A phenylalanine on one of the target's helices, with methionines for neighbours, marks the site considered here. The target is the flagellar biosynthesis repressor FlbT from Pseudomonadota, and the binder is a nanobody.

Target sequence: MGMGGGLKITLRAGERIFVNGGVLKVDRKVSIELMNDVIFLLEQHVMKPEETTTPLRQLYFMVQMMLMDPALHMKARTMAKESVANLLASVSDGRILQGLMEVSGLLDTDRPFEALKKVRMLLPLEASSAKTHEPSKEVA

Starting nanobody: QLQLVESGGGLVQAGGSMRLSCAASGSIKADTVGWHRQAPGKQRELVAAIWGGIEIYDDSVKGRFTISRDNTKNTVYLQMNSLKVEDTAVYYCARKIVQVTFGKYWGQGTQVTVSS

The two are predicted to dock like this:
């Protein structure tokens, strides 16, 4: 993130950014600097409803809604915590399990922005975990 | 012009059932869709919503109401069972296009009256 200064973000013409409950759209390429800690989502990190095709993607969307809809913050948090609990009981990939334990702690302390970033890092592991169950022939 | 039209409301006895429909003039596939209600003198409140593969219900209706959608008909449904007098309200269909705006688009509403 930013190091003593603000975080700089470059937005292309027509691109949107969510900042602290507001949505900004730029009509040309601009650079903005976030001068303090704010909750933000880049358009490319906003998950669409039709993308909620896996349990981890559904968790991502629930946490995203905690940030994007203050009226539903508590309901979305409750649903997200239940989702994490269910995933912890069913997932066998150790990297995903550790990440979910961190997400659980972040939700418990009401840090949804950090939770969202953590879930985003787990999404690629969900896809690769189906491929990483290669038979472990530890003959060497 | 995108439009939402609710139908199916009316008078029903407590303990009865009713199904509301919300027809959209365009595709709702990419949307979060849902139902809200407003009783006299109260704020409009969420009843149920579909967030892609996720269904959400207010605690007061959980187990009694079921939300569903038919993307081929661009229609959202609310099946209301075991109705109570407290469910009396104007029911509004809503949609939200997450990537375009965070405001909601509303229908005109349909009255549901539950008599004892």
């Amino acid at each position: 993130m930013g190091m003593g200064g603000g975080l700089k973000i470059t937005l292309r013409a027509g691109e949107r950014i969510f900042v602290n409950g507001g949505v900004l759209k730029v009509d040309r390429k601009v650079s903005i600097e976030l001068m303090n800690d704010v909750i933000f989502l880049l358009e490319q990190h906003v998950m669409k409803p039709e993308e909620t095709t896996t349990p981890l993607r559904q968790l991502y969307f629930m946490v995203q809604m905690m940030l994007m809809d203050p009226a539903l913050h508590m309901k979305a948090r409750t649903m997200a915590k239940e989702s994490v609990a269910n995933l912890l009981a069913s997932v066998s990939d150790g990297r995903i399990l550790q990440g979910l334990m961190e997400v659980s702690g972040l939700l418990d302390t009401d840090r949804p922005f950090e939770a969202l970033k953590k879930v985003r890092m787990l999404l690629p592991l969900e896809a690769s975990s189906a491929k990483t169950h290669e038979p472990s022939k530890e003959v060497a | 012009q995108l439009q939402l039209v609710e139908s199916g409301g009316g008078l029903v006895q407590a303990g009865g059932s009713m199904r509301l429909s919300c027809a959209a003039s365009g595709s709702i596939k990419a949307d979060t869709v849902g139902w809200h209600r407003q009783a006299p003198g109260k704020q409009r409140e969420l009843v149920a919503a579909i967030w892609g593969g996720i269904e959400i219900y207010d605690d007061s209706v959980k187990g009694r109401f079921t939300i569903s959608r038919d993307n081929t008909k661009n229609t959202v449904y609310l099946q209301m069972n075991s109705l109570k007098v407290e469910d009396t309200a104007v029911y509004y269909c809503a949609r939200k296009i997450v990537q375009v705006t965070f405001g909601k688009y509303w229908g005109q509403g349909t009255q549901v009256t539950v008599s004892s």

All structures and outcomes here come from computation, not measurement. Numbering is sequential along each chain, not by an antibody scheme.

That phenylalanine, FlbT's Phe61, initially touches the binder's Thr32 in CDR1, Trp51 and Ile54 in CDR2, and Val98 in CDR3. Each mutant is compared with the current lead, the best design so far.

## Mutant 1: Q99L

Imagine the starting nanobody with only Q99L changed. How does its affinity compare?

Prediction: Higher. In CDR3, Gln99 rests against FlbT's Lys48. Leucine instead meets target Val23, Glu43, Val46 and Met68 and makes a backbone hydrogen bond to Arg16. It probably suits this largely nonpolar patch better than an amide does. Q99L is carried forward.

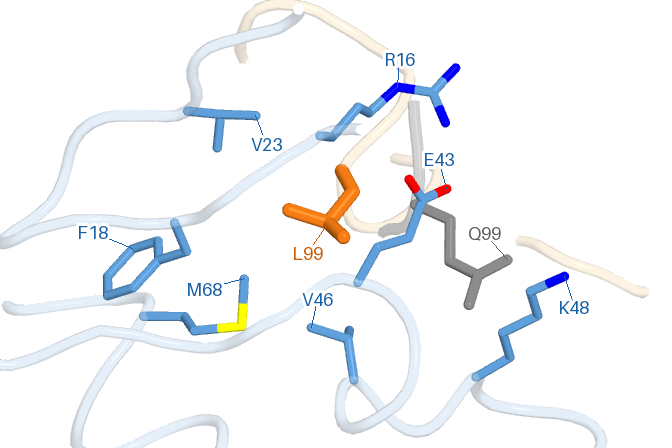
Q99L near Arg16, Val23, Val46 and Met68, with the old side chain gray, the new one orange and target residues blue. Only one of the repeated predictions is pictured each time, with dashes for its possible hydrogen bonds; only those that persist from model to model count as bonds in the text.

## Mutant 2: W51Y, I54Q, E55K

Is this CDR2 mutant an improvement over the current lead?

Prediction: No, a large step backward. It cannot be placed reliably on FlbT. In the lead, Trp51 covers target Phe61, Met65, Leu72 and Ala76, Ile54 meets Gln58, Phe61 and Met62, and Glu55 grazes Met79. Losing hydrophobic cover may matter, but no substitution is isolated.

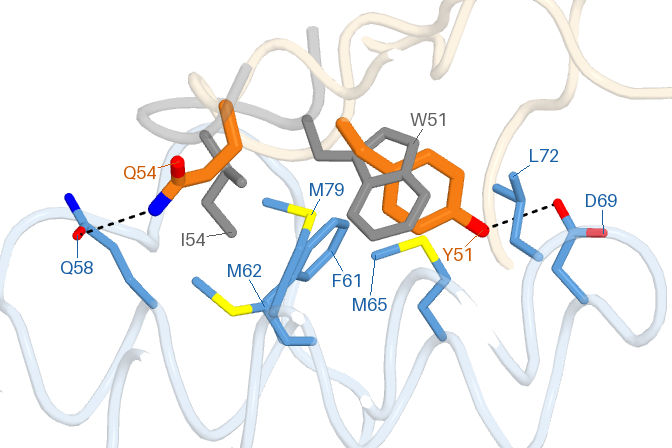
W51Y and I54Q near target Phe61, Met62 and Met65.

## Mutant 3: T32W, G53N, V98F

What happens to affinity when all three loops gain bulk this way?

Prediction: It falls sharply. Trp32 trades FlbT's Pro49 and Phe61 for Leu72, while Phe98 trades Met68 for Val46 and Lys48. Asn53 adds hydrogen bonds to target Thr52, yet the binder's Trp51, Ile54 and Leu99 each give up some of their packing, suggesting that the bulk shifts the fit.

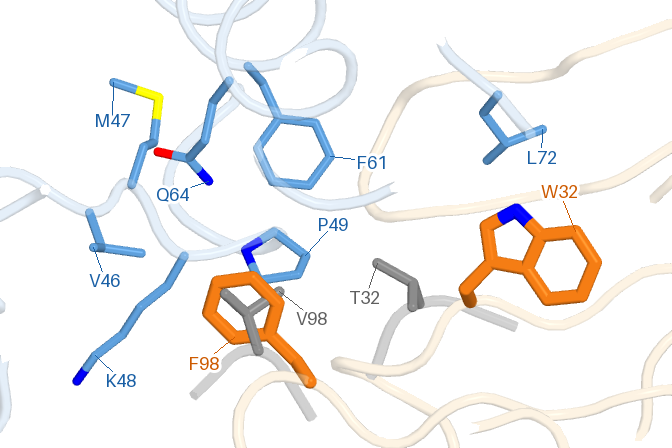
V98F and T32W near target Val46, Pro49, Phe61 and Leu72.

## Mutant 4: I97E

Does binding get worse or better with I97E?

Prediction: Most likely neither. Neither side chain at this CDR3 position keeps a steady hold on FlbT. The binder's Val98 picks up target Phe61, and Leu99 leans on Arg16, without clear benefit. The lead is unchanged.

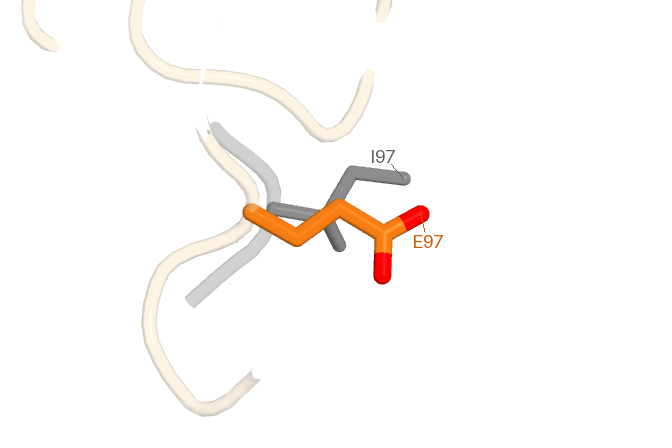
I97E, with no target residue close enough to draw.

## Mutant 5: L99E

Suppose the current lead differs only by L99E. How does affinity compare?

Prediction: Lower. Glutamate forms a salt bridge with FlbT's Lys48 but abandons leucine's patch and the backbone bond to Arg16. The charge pair apparently does not repay that loss.

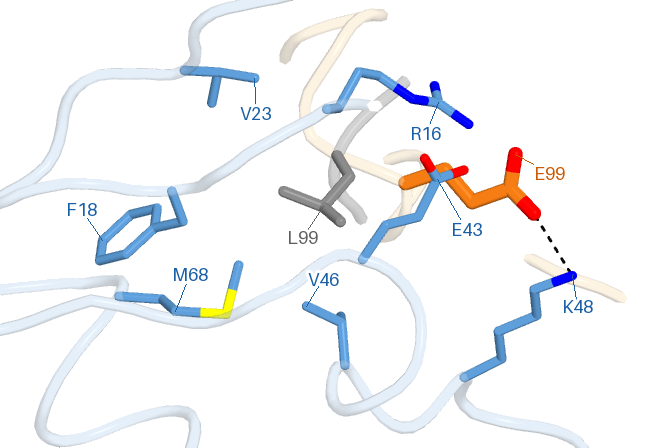
L99E near target Arg16, Val23, Lys48 and Met68.

## Mutant 6: D31F, G52I, V98W

Do these substitutions improve on the current lead?

Prediction: No, they are a major setback, and no dependable binding pose emerges. In the lead, Asp31 and Gly52 only brush FlbT around Pro49, while Val98 sits against Pro49 and Met68. The larger replacements may crowd the interface.

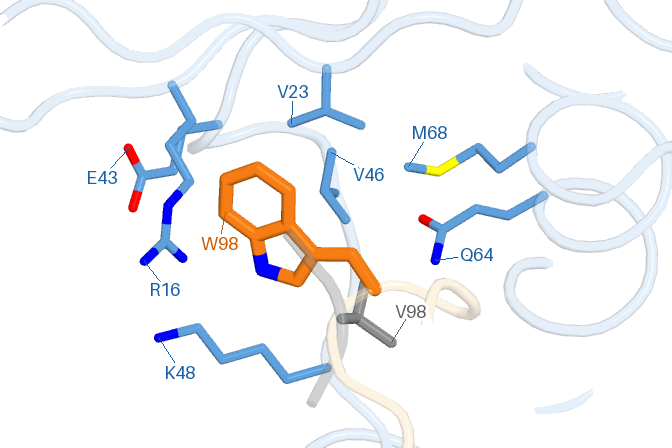
V98W near target Val46, Gln64 and Met68.

## Mutant 7: I54M

What does I54M do to affinity?

Prediction: Affinity falls. Methionine keeps isoleucine's contacts with FlbT's Gln58, Phe61 and Met62 and adds Thr52, so contacts alone do not explain the loss. Perhaps the stiffer, branched isoleucine fits better.

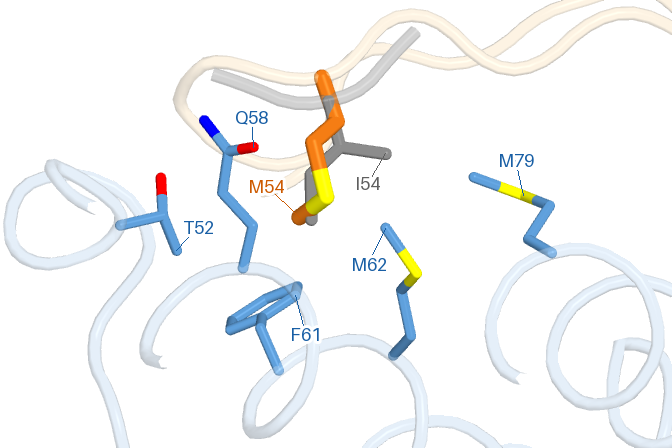
I54M near target Thr52, Gln58, Phe61 and Met62.

## Mutant 8: D31L, G53K, I56H

Can you tell whether binding gets worse or better here?

Prediction: Much worse, most likely, and the binder's placement is uncertain. In the lead, Asp31 skims FlbT's Pro49, Gly53 makes a backbone hydrogen bond to Thr52, and Ile56 lies against Lys75 and Met79. A long lysine or more polar histidine could disturb CDR2, but the effects cannot be separated.

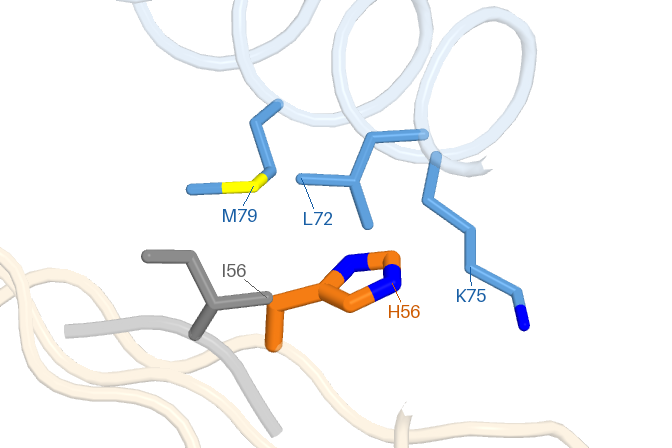
I56H near target Leu72, Lys75 and Met79.

## Mutant 9: I56L

Picture the current lead with I56L alone. How does its affinity compare?

Prediction: Higher. In CDR2, isoleucine touches FlbT's Lys75 and Met79, whereas leucine touches only Met79. The contacts offer no clear reason, though moving the branch outward may ease the fit against methionine. I56L joins Q99L in the lead.

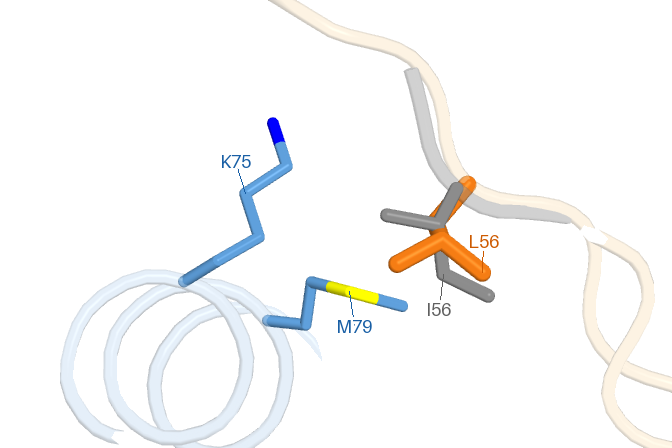
I56L near target Lys75 and Met79.

## Mutant 10: G53R, I54L, L56I

Is this CDR2 combination an improvement?

Prediction: No, it is far weaker. Arg53 keeps the backbone bond to FlbT's Thr52 and reaches Thr53, but Leu54 loses target Phe61. Position 56 also reverts to the less favored isoleucine, so several causes are plausible.

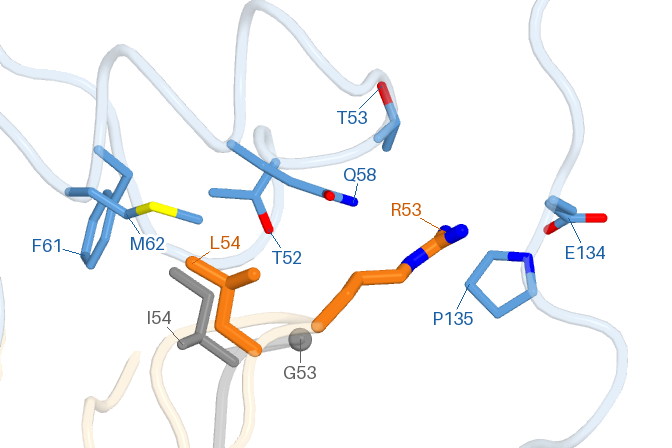
G53R and I54L near target Thr52, Thr53, Gln58 and Phe61.

## Mutant 11: E55T

What happens to affinity when E55T is introduced?

Prediction: It holds steady. Both side chains only graze FlbT's Met79, which may explain the tolerance, although the binder's Trp51 loses touch with target Ala76. The lead keeps Glu55.

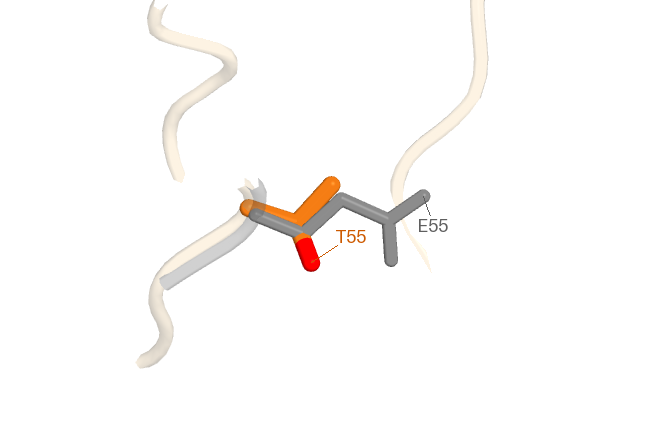
E55T, with no target residue near enough to show.

## Mutant 12: I54M

With Leu56 now in the binder, does I54M make binding worse or better?

Prediction: Much worse, most likely. This time methionine retains only FlbT's Gln58, losing Phe61 and Met62. The binder's Thr32 also leaves Phe61, and Trp51 slips from target Leu72 and Ala76 toward Met79. Isoleucine seems to help seat the surrounding interface.

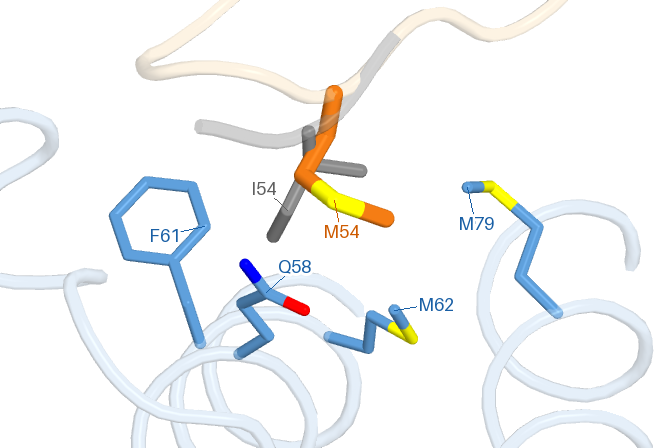
I54M near target Gln58, Phe61, Met62 and Met79.

## Mutant 13: L99A

Imagine L99A as the only change. How does affinity compare with the current lead's?

Prediction: Far lower. Alanine scarcely reaches FlbT's Arg16 and Val46 and loses leucine's other contacts, while the binder's Val98 lets go of target Met68. Being nonpolar is apparently not enough here without the length to fill the patch.

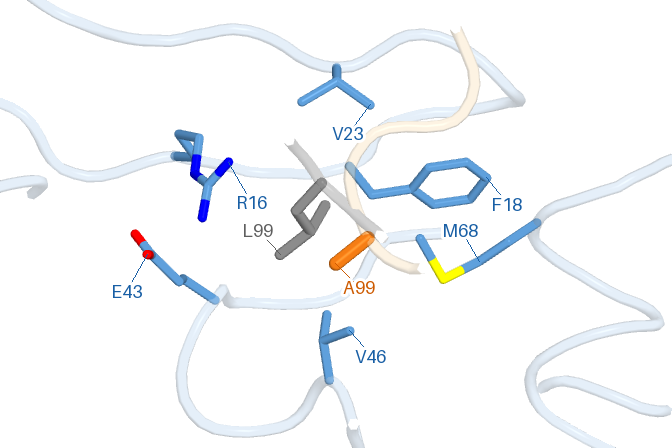
L99A near target Arg16, Val23, Val46 and Met68.

## Mutant 14: W51P, G52R, L56Y

Does this mutant improve on the current lead?

Prediction: No, it drops far behind, with no trustworthy pose. Proline removes the ring that spans FlbT's Phe61, Met65, Leu72 and Ala76, arginine adds bulk near Pro49 and Thr52, and tyrosine replaces the leucine on Met79. Any of these could unsettle CDR2.

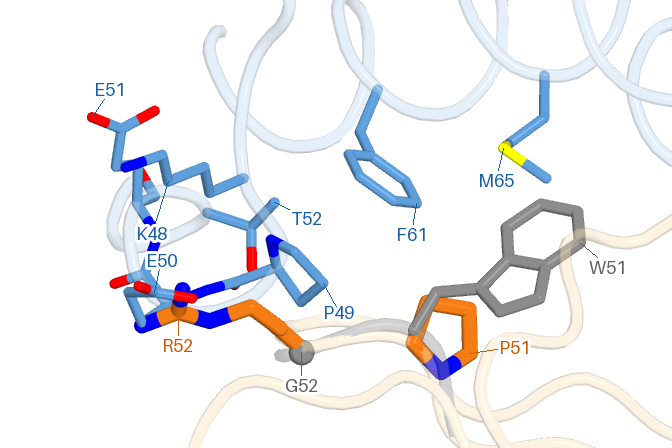
W51P and G52R, laid onto the earlier design's pose, near target Pro49, Thr52, Phe61 and Met65.

## Mutant 15: T32Y

How does affinity respond to T32Y?

Prediction: It falls steeply. The small CDR1 threonine lies against FlbT's Phe61, and with tyrosine the binder has no convincing placement. There is probably too little room for a ring.

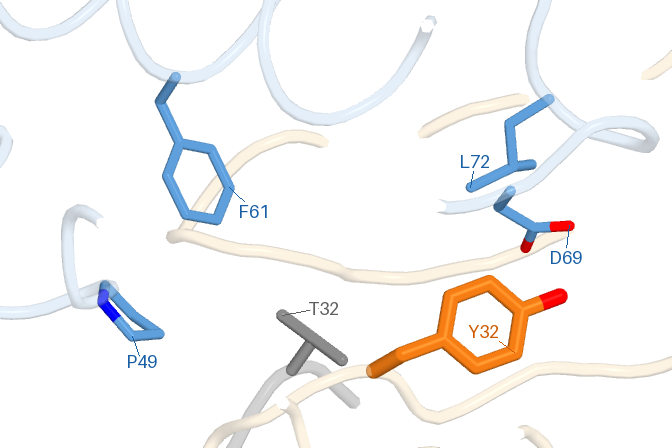
T32Y near target Pro49, Phe61, Asp69 and Leu72.

## Mutant 16: I54G, L99F, T101P

Is binding worse or better with these substitutions?

Prediction: Far worse, most likely. Phe99 still covers leucine's patch and adds FlbT's Phe18, and Pro101 merely brushes Asp69 where threonine had no steady contact. Gly54, however, loses target Phe61 and Met62, and the binder's Thr32 and Trp51 shed contacts too. The missing isoleucine is a likely, though unproven, cause.

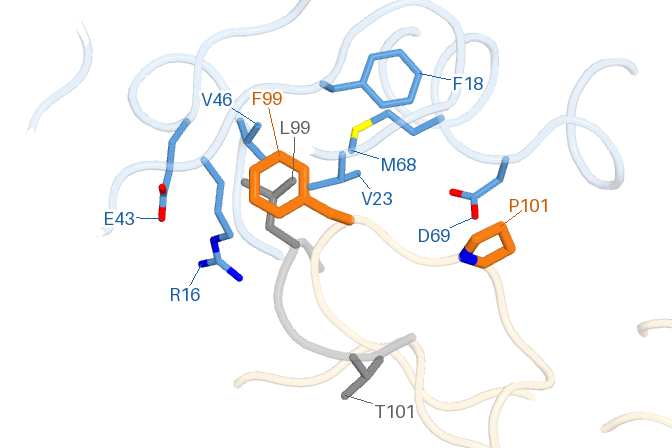
L99F and T101P near target Phe18, Val23, Met68 and Asp69.

## Mutant 17: G53A, I97E, V100D

Suppose the current lead takes these substitutions together. How does its affinity compare?

Prediction: Higher. Ala53 keeps the backbone bond to FlbT's Thr52 and adds packing against Thr52 and Gln58. Glu97 forms a salt bridge with target Arg16, which Val100 only grazed, while Asp100 has no steady partner. I97E alone was neutral on an earlier lead, so no single substitution earns the credit. All three are kept.

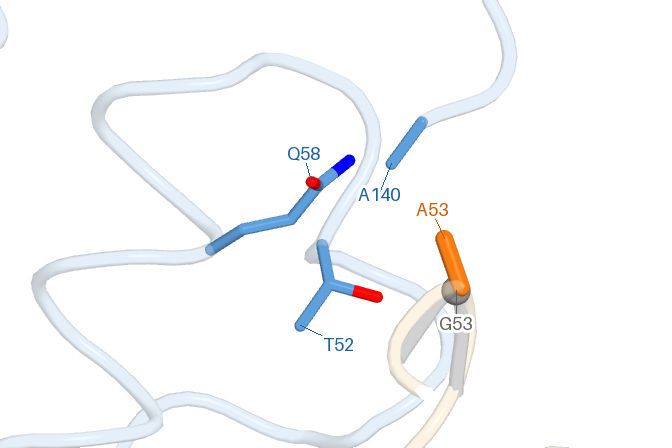
G53A near target Thr52 and Gln58.

## What FlbT asks of a binder

The best design overall carries G53A, I56L, I97E, Q99L and V100D, and is predicted to bind far better than the start.

Final nanobody: QLQLVESGGGLVQAGGSMRLSCAASGSIKADTVGWHRQAPGKQRELVAAIWGAIELYDDSVKGRFTISRDNTKNTVYLQMNSLKVEDTAVYYCARKEVLDTFGKYWGQGTQVTVSS

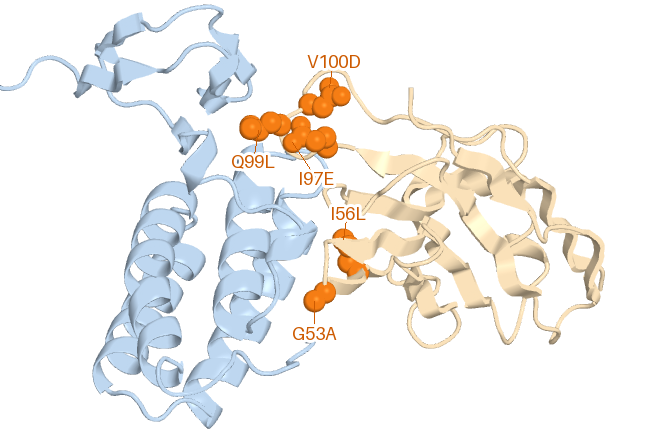
The final complex, with FlbT pale blue, the binder pale orange and side chains that differ from the start as orange spheres.

The predictions favor two hydrophobic anchors. In CDR2, aromatic Trp51 and branched Ile54 cover the helical surface around FlbT's Phe61, supported by Leu56 on target Met79. In CDR3, Leu99 fills the patch formed by target Val23, Val46 and Met68.

Around these anchors they favor compact binder residues: Thr32, Ala53 and Val98. The binder's Asp59 and Glu97 pair with FlbT's Lys75 and Arg16 respectively, though the value of each salt bridge is unproven. Binder position 55 accepts either glutamate or threonine.

The predictions argue against aromatic rings at binder position 32, methionine at 54, and short or polar side chains at 99. Bulk at 52, 53 or 98 and replacement of Trp51 also look risky, although that evidence comes only from combined substitutions.